User: Which surface of this bacterial TIGR00296 family protein does the nanobody cover?

Target: MEKEKAKILINLARESIEKGLKGKMYEPENIDTSKEIKEEFNYKRGVFTSLYVYPEKKLRGCIGVPYPVYPLWKAVIISSYESAFCDPRFNPLKKEEFSKIVIELTILTEPEKLTGEPEDYINQIEIGKHGLIVQRGIFKGLLLPQVAIEWNFNEEEFLSETCLKAGLPDNAWKDKDTSVYRFSGILIKEKEPFGEIEVKDLSSL

Starting nanobody: DVQLVESGGGLVQPGGSLRLSCAASESFFEYWARAWYRQGPGEQRELVAVIEPDGTPNYADSVKGRFTISRDNAKNMVYLLMSNLRPEDTAVYYCNRLNWEPWGQGTQVTVSS

Structure prediction before any mutation:
Amino acid sequence: MEKEKAKILINLARESIEKGLKGKMYEPENIDTSKEIKEEFNYKRGVFTSLYVYPEKKLRGCIGVPYPVYPLWKAVIISSYESAFCDPRFNPLKKEEFSKIVIELTILTEPEKLTGEPEDYINQIEIGKHGLIVQRGIFKGLLLPQVAIEWNFNEEEFLSETCLKAGLPDNAWKDKDTSVYRFSGILIKEKEPFGEIEVKDLSSL
Amino acid sequence: DVQLVESGGGLVQPGGSLRLSCAASESFFEYWARAWYRQGPGEQRELVAVIEPDGTPNYADSVKGRFTISRDNAKNMVYLLMSNLRPEDTAVYYCNRLNWEPWGQGTQVTVSS
């Protein structure tokens, strides 16, 4: 993703949060999003918005729209609002904090179902590049690529922990009734509040 | 801020029916999968039914064919129609966004003769 396009998405995130700080009920259809932005970012993606206190890099909020059910421009707007005001681990963002945070967007790629026998899944997973989705019936869970790095998981541990996230036994991925998907991501972050944008494409690692 | 209010529970005989309601106070109600959970005496809270934003439902095996989840996005409401109730359905029922941590008070369902 080009830095110009990444900046547009960060600006959407900033606008979503700013409107929420003004006490307005926020709906994606009510934002004056230009036709060009909607057309450019109409493809469906999961998105996580992470807010960090600058310069300490302390987490301030992180809520995602994890599954690719909405256009990217909508998902960014919803995820950013929710991260600022609806993350139950934190009080709603205050106006005085708005200039003291940095935004990181994690844009998830389209999930790809792993194929073959469960024994073949380990060879289809790259730690640090891929996230996982596990689904069996009503049970569904997702872990982001960075989780495996933070906790130092190997491929089998990553599969097992994703099963646990879904509310399944840790070996559920070995059952043919369990669907396992991989995805990757694009990281877009502000280096400082309202500052230069960094883009990292995990899918090209 | 999200507030969840469950209602419609009560005492019912085996084979009976109840309709649970959930009012959600939130800005983006229609964009989230909604779920009913239940917690029986001395049990862990378990997922019972899920309804996707587009209205597609899914159910735990223990309630398939007996329970129906639905939603009204215009009113920010989620419903659970429970039919052919059994004593093992006795629990406090909670609605929520799927995999969301804040919980409402729940509504008690008691299936007893």

Model: It covers a patch of helices, strands and loops. The binder's CDR1 lies against target Met25 to Glu29, Tyr70, Ile78, Tyr81 and Glu82. CDR2 reaches target Ile138, and CDR3 meets Ile63, Glu82 and Pro88. Numbering is sequential along each chain, without an antibody scheme. All structures and binding effects here are predictions, so experiments might disagree.

User: Call the best design so far the template. Which way, if any, does changing binder Phe28 to Leu move binding?

Model: Downward, by prediction. Phe28 nestles among target Tyr26, Glu27, Pro28, Ile78, Tyr81 and Glu82. With Leu, the binder cannot be placed reliably, so it is only an inference that the smaller side chain underfills this site.

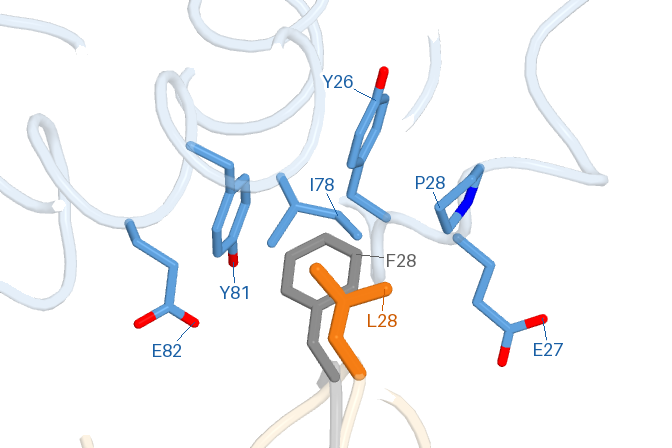
Phe28 (gray) to Leu (orange), overlaid on the earlier pose, with target residues in blue, including Tyr26, Ile78 and Tyr81. Only one of the repeated predictions is pictured each time, with dashes for its possible hydrogen bonds; the text counts only contacts that most of the models share.

User: Rate binder Glu30 to Arg: helps, hurts or neutral?

Model: It is predicted to help greatly. Glu30 only grazes target Tyr70, whereas Arg forms a salt bridge with target Glu27. Binder Ser27 and Phe28 also gain hydrogen bonds to the backbone of target Met25 and Tyr26. Removing an acid near an acidic stretch may let CDR1 settle closer. This design becomes the template.

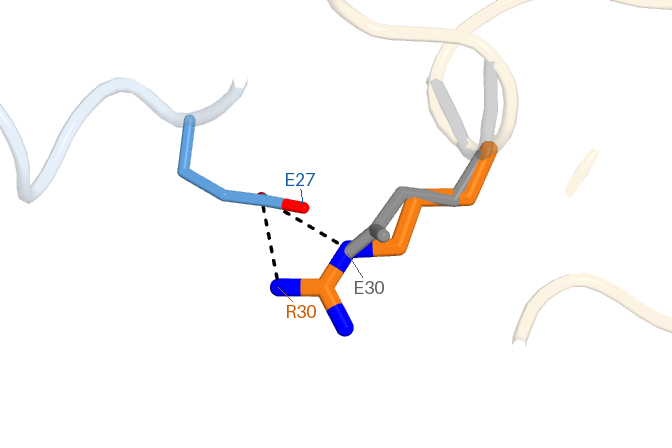
Glu30 to Arg, with target Glu27.

User: Is it true that binder Pro53 to Ala leaves binding unaffected?

Model: Yes, predicted binding is essentially unchanged. Pro53 rests against target Tyr70, and Ala hardly reaches it, suggesting that this contact contributes little. The template keeps Pro.

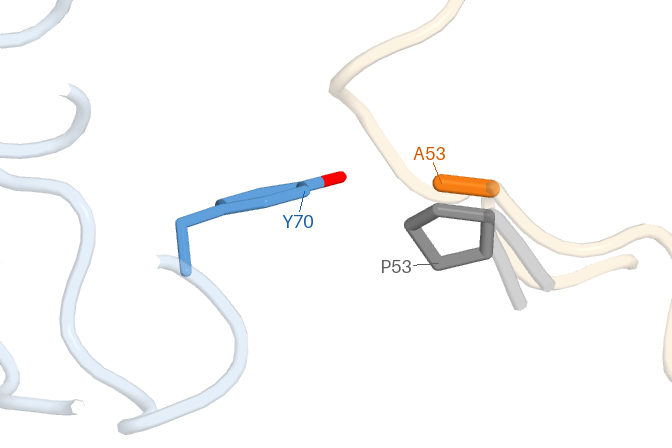
Pro53 to Ala, with target Tyr70.

User: In what direction, if any, does binder Tyr31 to Val take binding?

Model: Sharply downward, in the prediction. Tyr31 lies against target Pro28, Tyr70 and Ile78, hydrogen-bonding to Glu27 and, through a backbone bond, to Tyr70. Val yields no dependable placement, perhaps because it lacks both the reach and the hydroxyl.

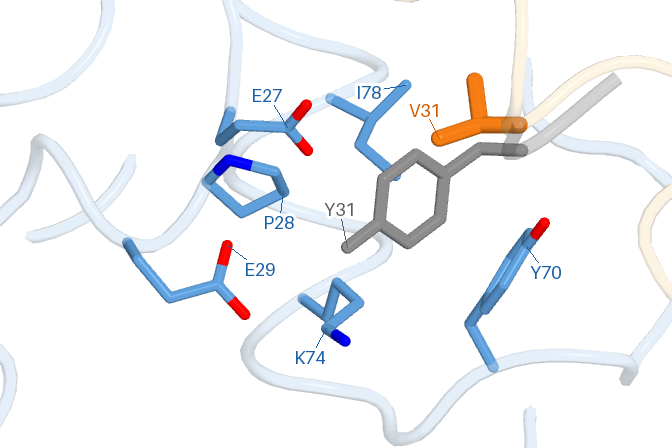
Tyr31 to Val, with target Glu27, Pro28, Tyr70 and Ile78.

User: Does binder Glu26 to Asn help, hurt or do neither?

Model: It is expected to hurt badly. Glu26 just brushes target Lys24 and Tyr26, while Asn brushes Met25, Tyr81, Glu82 and Cys86. Binder Ser27 loses its hydrogen bonds to target Met25 and Tyr81, and new contacts elsewhere with target Phe139 and Lys140 do not compensate. Glu26 may matter by positioning its loop.

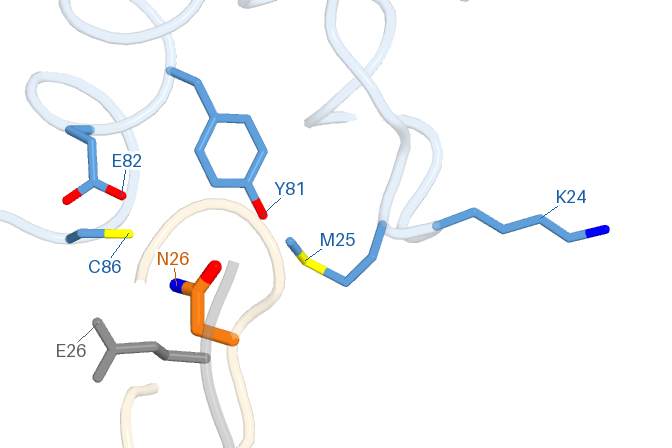
Glu26 to Asn, with target Lys24, Met25, Tyr81, Glu82 and Cys86.

User: Would binder Arg30 to Asn leave binding as it is?

Model: Yes, computed binding stays about level. Asn gives up the salt bridge and only skims target Glu27 and Tyr70. The earlier gain may therefore owe more to removing Glu than to forming that bridge. Arg stays in the template.

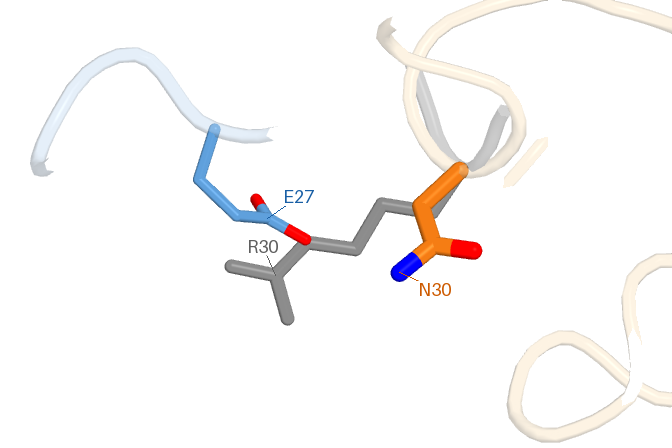
Arg30 to Asn, with target Glu27.

User: Where does binder Tyr31 to Asp send binding?

Model: Far down, according to the prediction, and the binder's position becomes uncertain. Asp removes the ring that meets target Pro28, Tyr70 and Ile78, and would probably put negative charge near target Glu27 and Glu29.

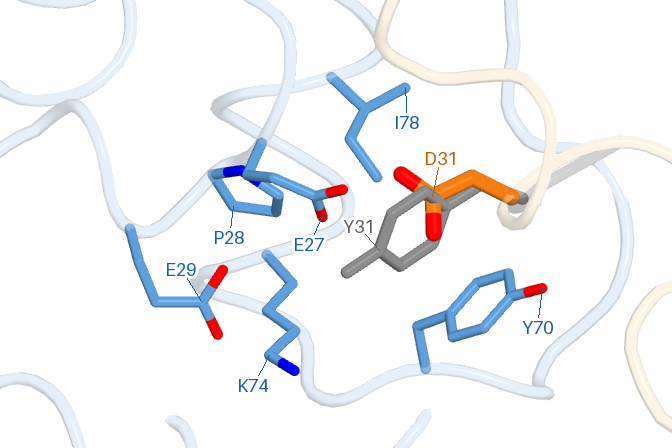
Tyr31 to Asp, overlaid on the earlier pose, with target Glu27, Glu29, Tyr70 and Ile78.

User: How does binder Arg30 to Lys rate?

Model: It hurts predicted binding. Lys keeps the salt bridge with target Glu27, but binder Ser27 and Phe28 lose their hydrogen bonds to the target backbone, and Ser27 replaces Phe28 against target Met25. Since Asn is tolerated, the seating of the loop seems to matter more than positive charge.

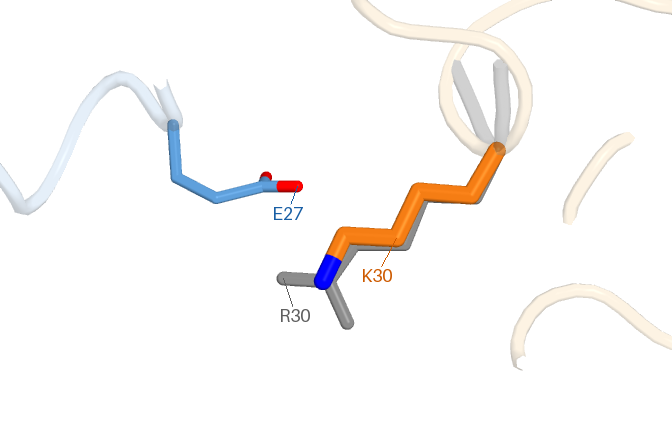
Arg30 to Lys, with target Glu27.

User: Is binding indifferent to binder Tyr31 to Phe?

Model: No, it is predicted to drop steeply. Phe keeps the ring but lacks the hydroxyl that can bond to target Glu27, and no trustworthy arrangement emerges. That suggests a hydrophobic ring alone is insufficient here.

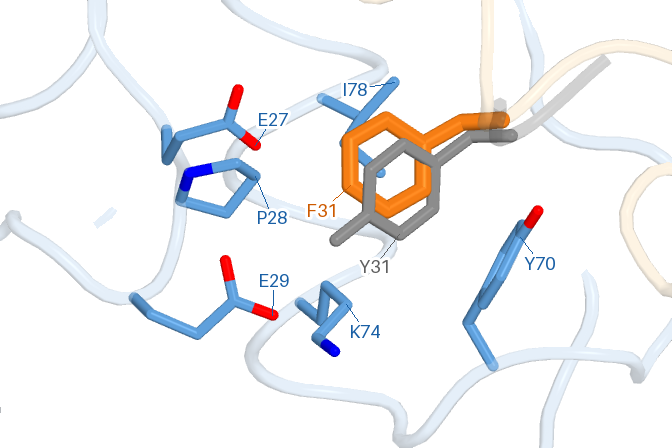
Tyr31 to Phe, with target Glu27, Pro28, Tyr70 and Ile78.

User: Which way does binding go with binder Phe28 to Trp plus Trp32 to Phe?

Model: Strongly downward, as modelled. Trp28 reaches target Ile77 but loses Met25 and Glu27. Phe32 keeps target Val65, Ile78 and Glu82 but loses Gly64. Binder Ser27 also lets go of target Met25 and Tyr81. The swapped ring sizes may fit poorly, though neither change can be blamed individually.

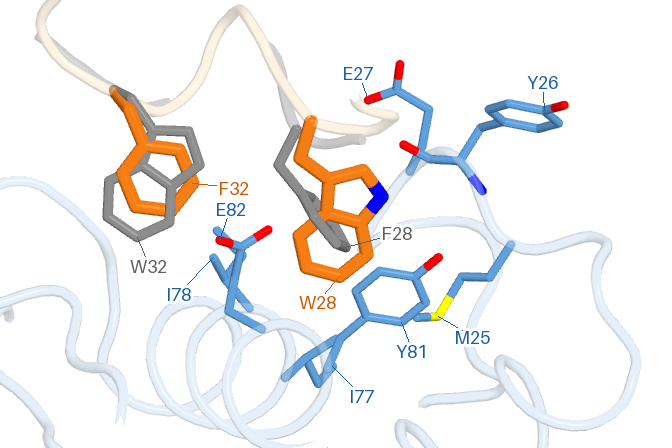
Phe28 to Trp and Trp32 to Phe, with target Met25, Tyr26, Ile77, Ile78 and Glu82.

User: Rate binder Phe28 to Leu on the current template, with Arg30.

Model: It hurts heavily, by prediction. Phe28 spans target Met25 to Pro28, Ile78 and Tyr81, with a backbone hydrogen bond to Tyr26. Leu rests only on Tyr81 and Glu82. Binder Tyr31 gains a bond to target Glu29, but Ser27 loses its bond to Met25. Leu appears too small to bridge the site.

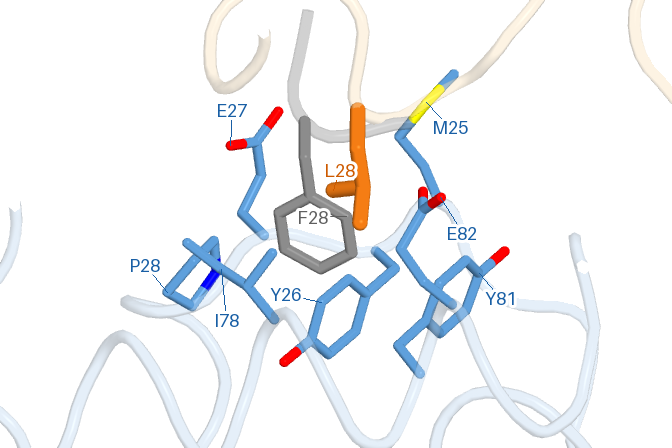
Phe28 to Leu, with target Met25, Tyr26, Pro28, Tyr81 and Glu82.

User: Is it true that binder Tyr59 to Asp with Glu101 to Gly makes no difference?

Model: No, predicted binding rises. Position 59 in CDR2 hardly touches target Ile138 either way. In CDR3, Gly101 gives up Glu's contact with target Pro88, and Trp100 leaves target Cys86, while Asn99 gains a hydrogen bond to the backbone of target Lys140. Gly may let the loop adjust, but the two effects cannot be separated. Both changes enter the template.

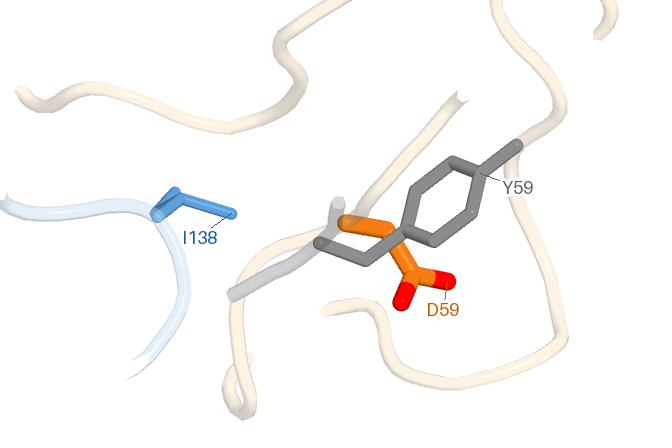
Tyr59 to Asp, with target Ile138.

User: In what direction, if any, does binder Asn58 to Gly shift binding?

Model: Upward, in the prediction. Asn58 sits against target Ile138, which Gly scarcely meets, but binder Glu52 gains a salt bridge with target Lys140. Removing the side chain may give CDR2 room to form that pair. The template takes on Gly58.

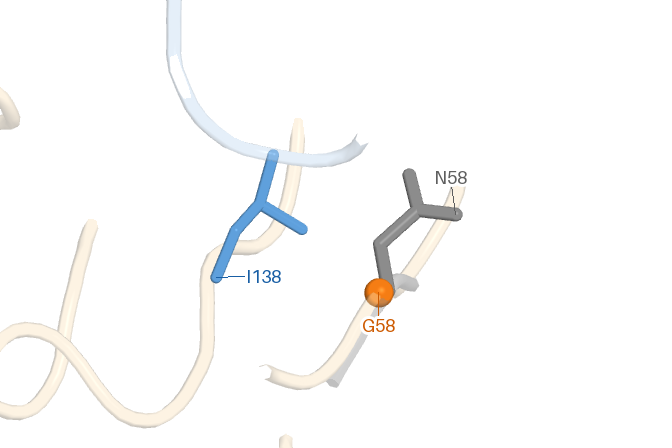
Asn58 to Gly, with target Ile138.

User: Binder Glu26 to Asp with Tyr31 to His: helpful, harmful or neutral?

Model: Very harmful to predicted binding. Asp26 loses Glu's faint contacts with target Lys24 and Tyr26. His31 hydrogen-bonds to target Tyr70 and still meets Ile78, but loses Glu27 and Pro28. Binder Ser27 again loses its hydrogen bonds. Either shortened side chain, or both, could be unseating CDR1.

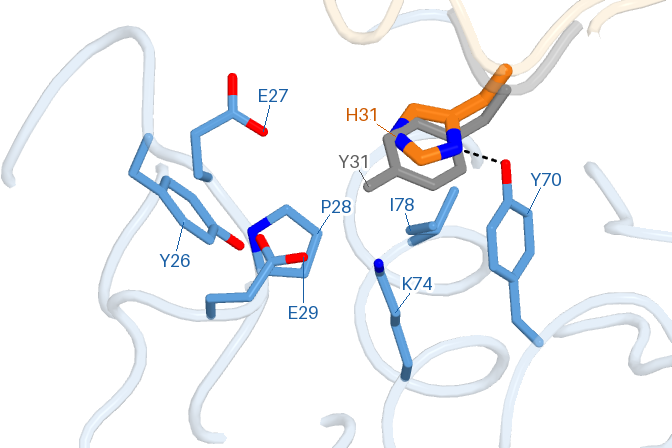
Tyr31 to His, with target Glu27, Pro28, Tyr70 and Ile78.

User: Would binder Tyr31 to Trp with Asp59 to Pro leave binding unaffected?

Model: No, a large drop is expected. Trp31 keeps the hydrogen bonds to target Glu27 and Tyr70 and most of Tyr's packing, and adds Lys74. Pro59, like Asp, only grazes target Ile138. These contacts do not explain the loss, and it could come from either change.

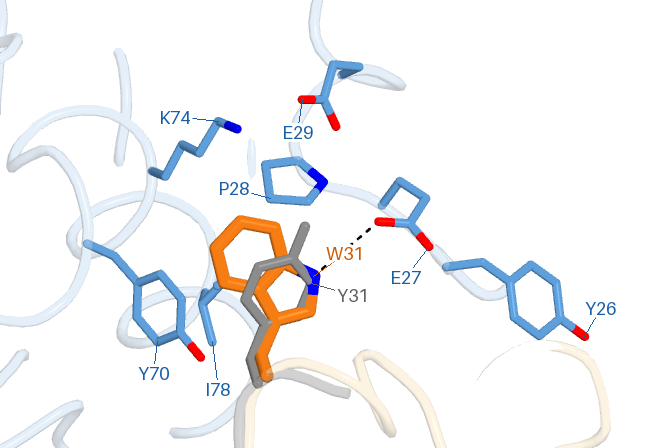
Tyr31 to Trp, with target Glu27, Pro28, Tyr70, Lys74 and Ile78.

User: Which design is best overall?

Model: The one combining Glu30 to Arg, Asn58 to Gly, Tyr59 to Asp and Glu101 to Gly. Its predicted binding is far better than the start's, and its interface is modelled with confidence.

Final nanobody: DVQLVESGGGLVQPGGSLRLSCAASESFFRYWARAWYRQGPGEQRELVAVIEPDGTPGDADSVKGRFTISRDNAKNMVYLLMSNLRPEDTAVYYCNRLNWGPWGQGTQVTVSS

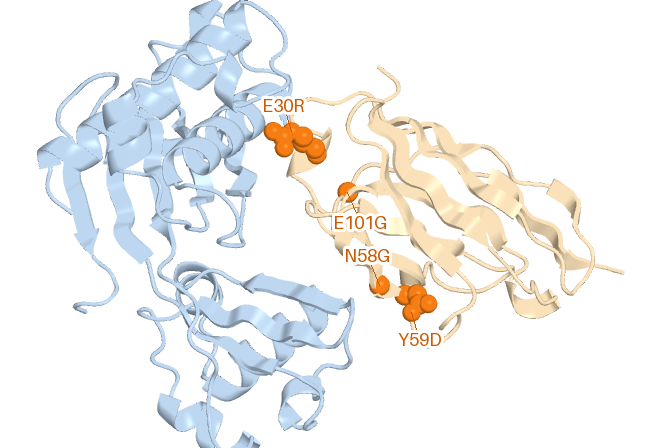
The final complex, with the target pale blue, the binder pale orange and side chains that differ from the start as orange spheres.

User: What does this target want from a binder?

Model: The predictions favor an aromatic CDR1 seated around target Ile78. That means Phe at binder position 28, Tyr with its hydroxyl at 31, and probably Trp at 32, though it is never changed alone. They also favor keeping binder Glu26, along with Ser27's hydrogen bonds to target Met25 and Tyr81. Binder position 30 suits Arg or Asn, while 53 accepts Pro or Ala.

Beyond CDR1, they favor Gly58, and Asp59 together with Gly101, which accompany new bonds from binder Glu52 and Asn99 to target Lys140. Binder Arg97 pairs with target Glu82, and Trp100 and Pro102 cover target Pro88, but these positions are untested.

The predictions argue against Asn at binder position 26, Leu at 28, Glu or Lys at 30, and replacing Tyr31, even with Phe.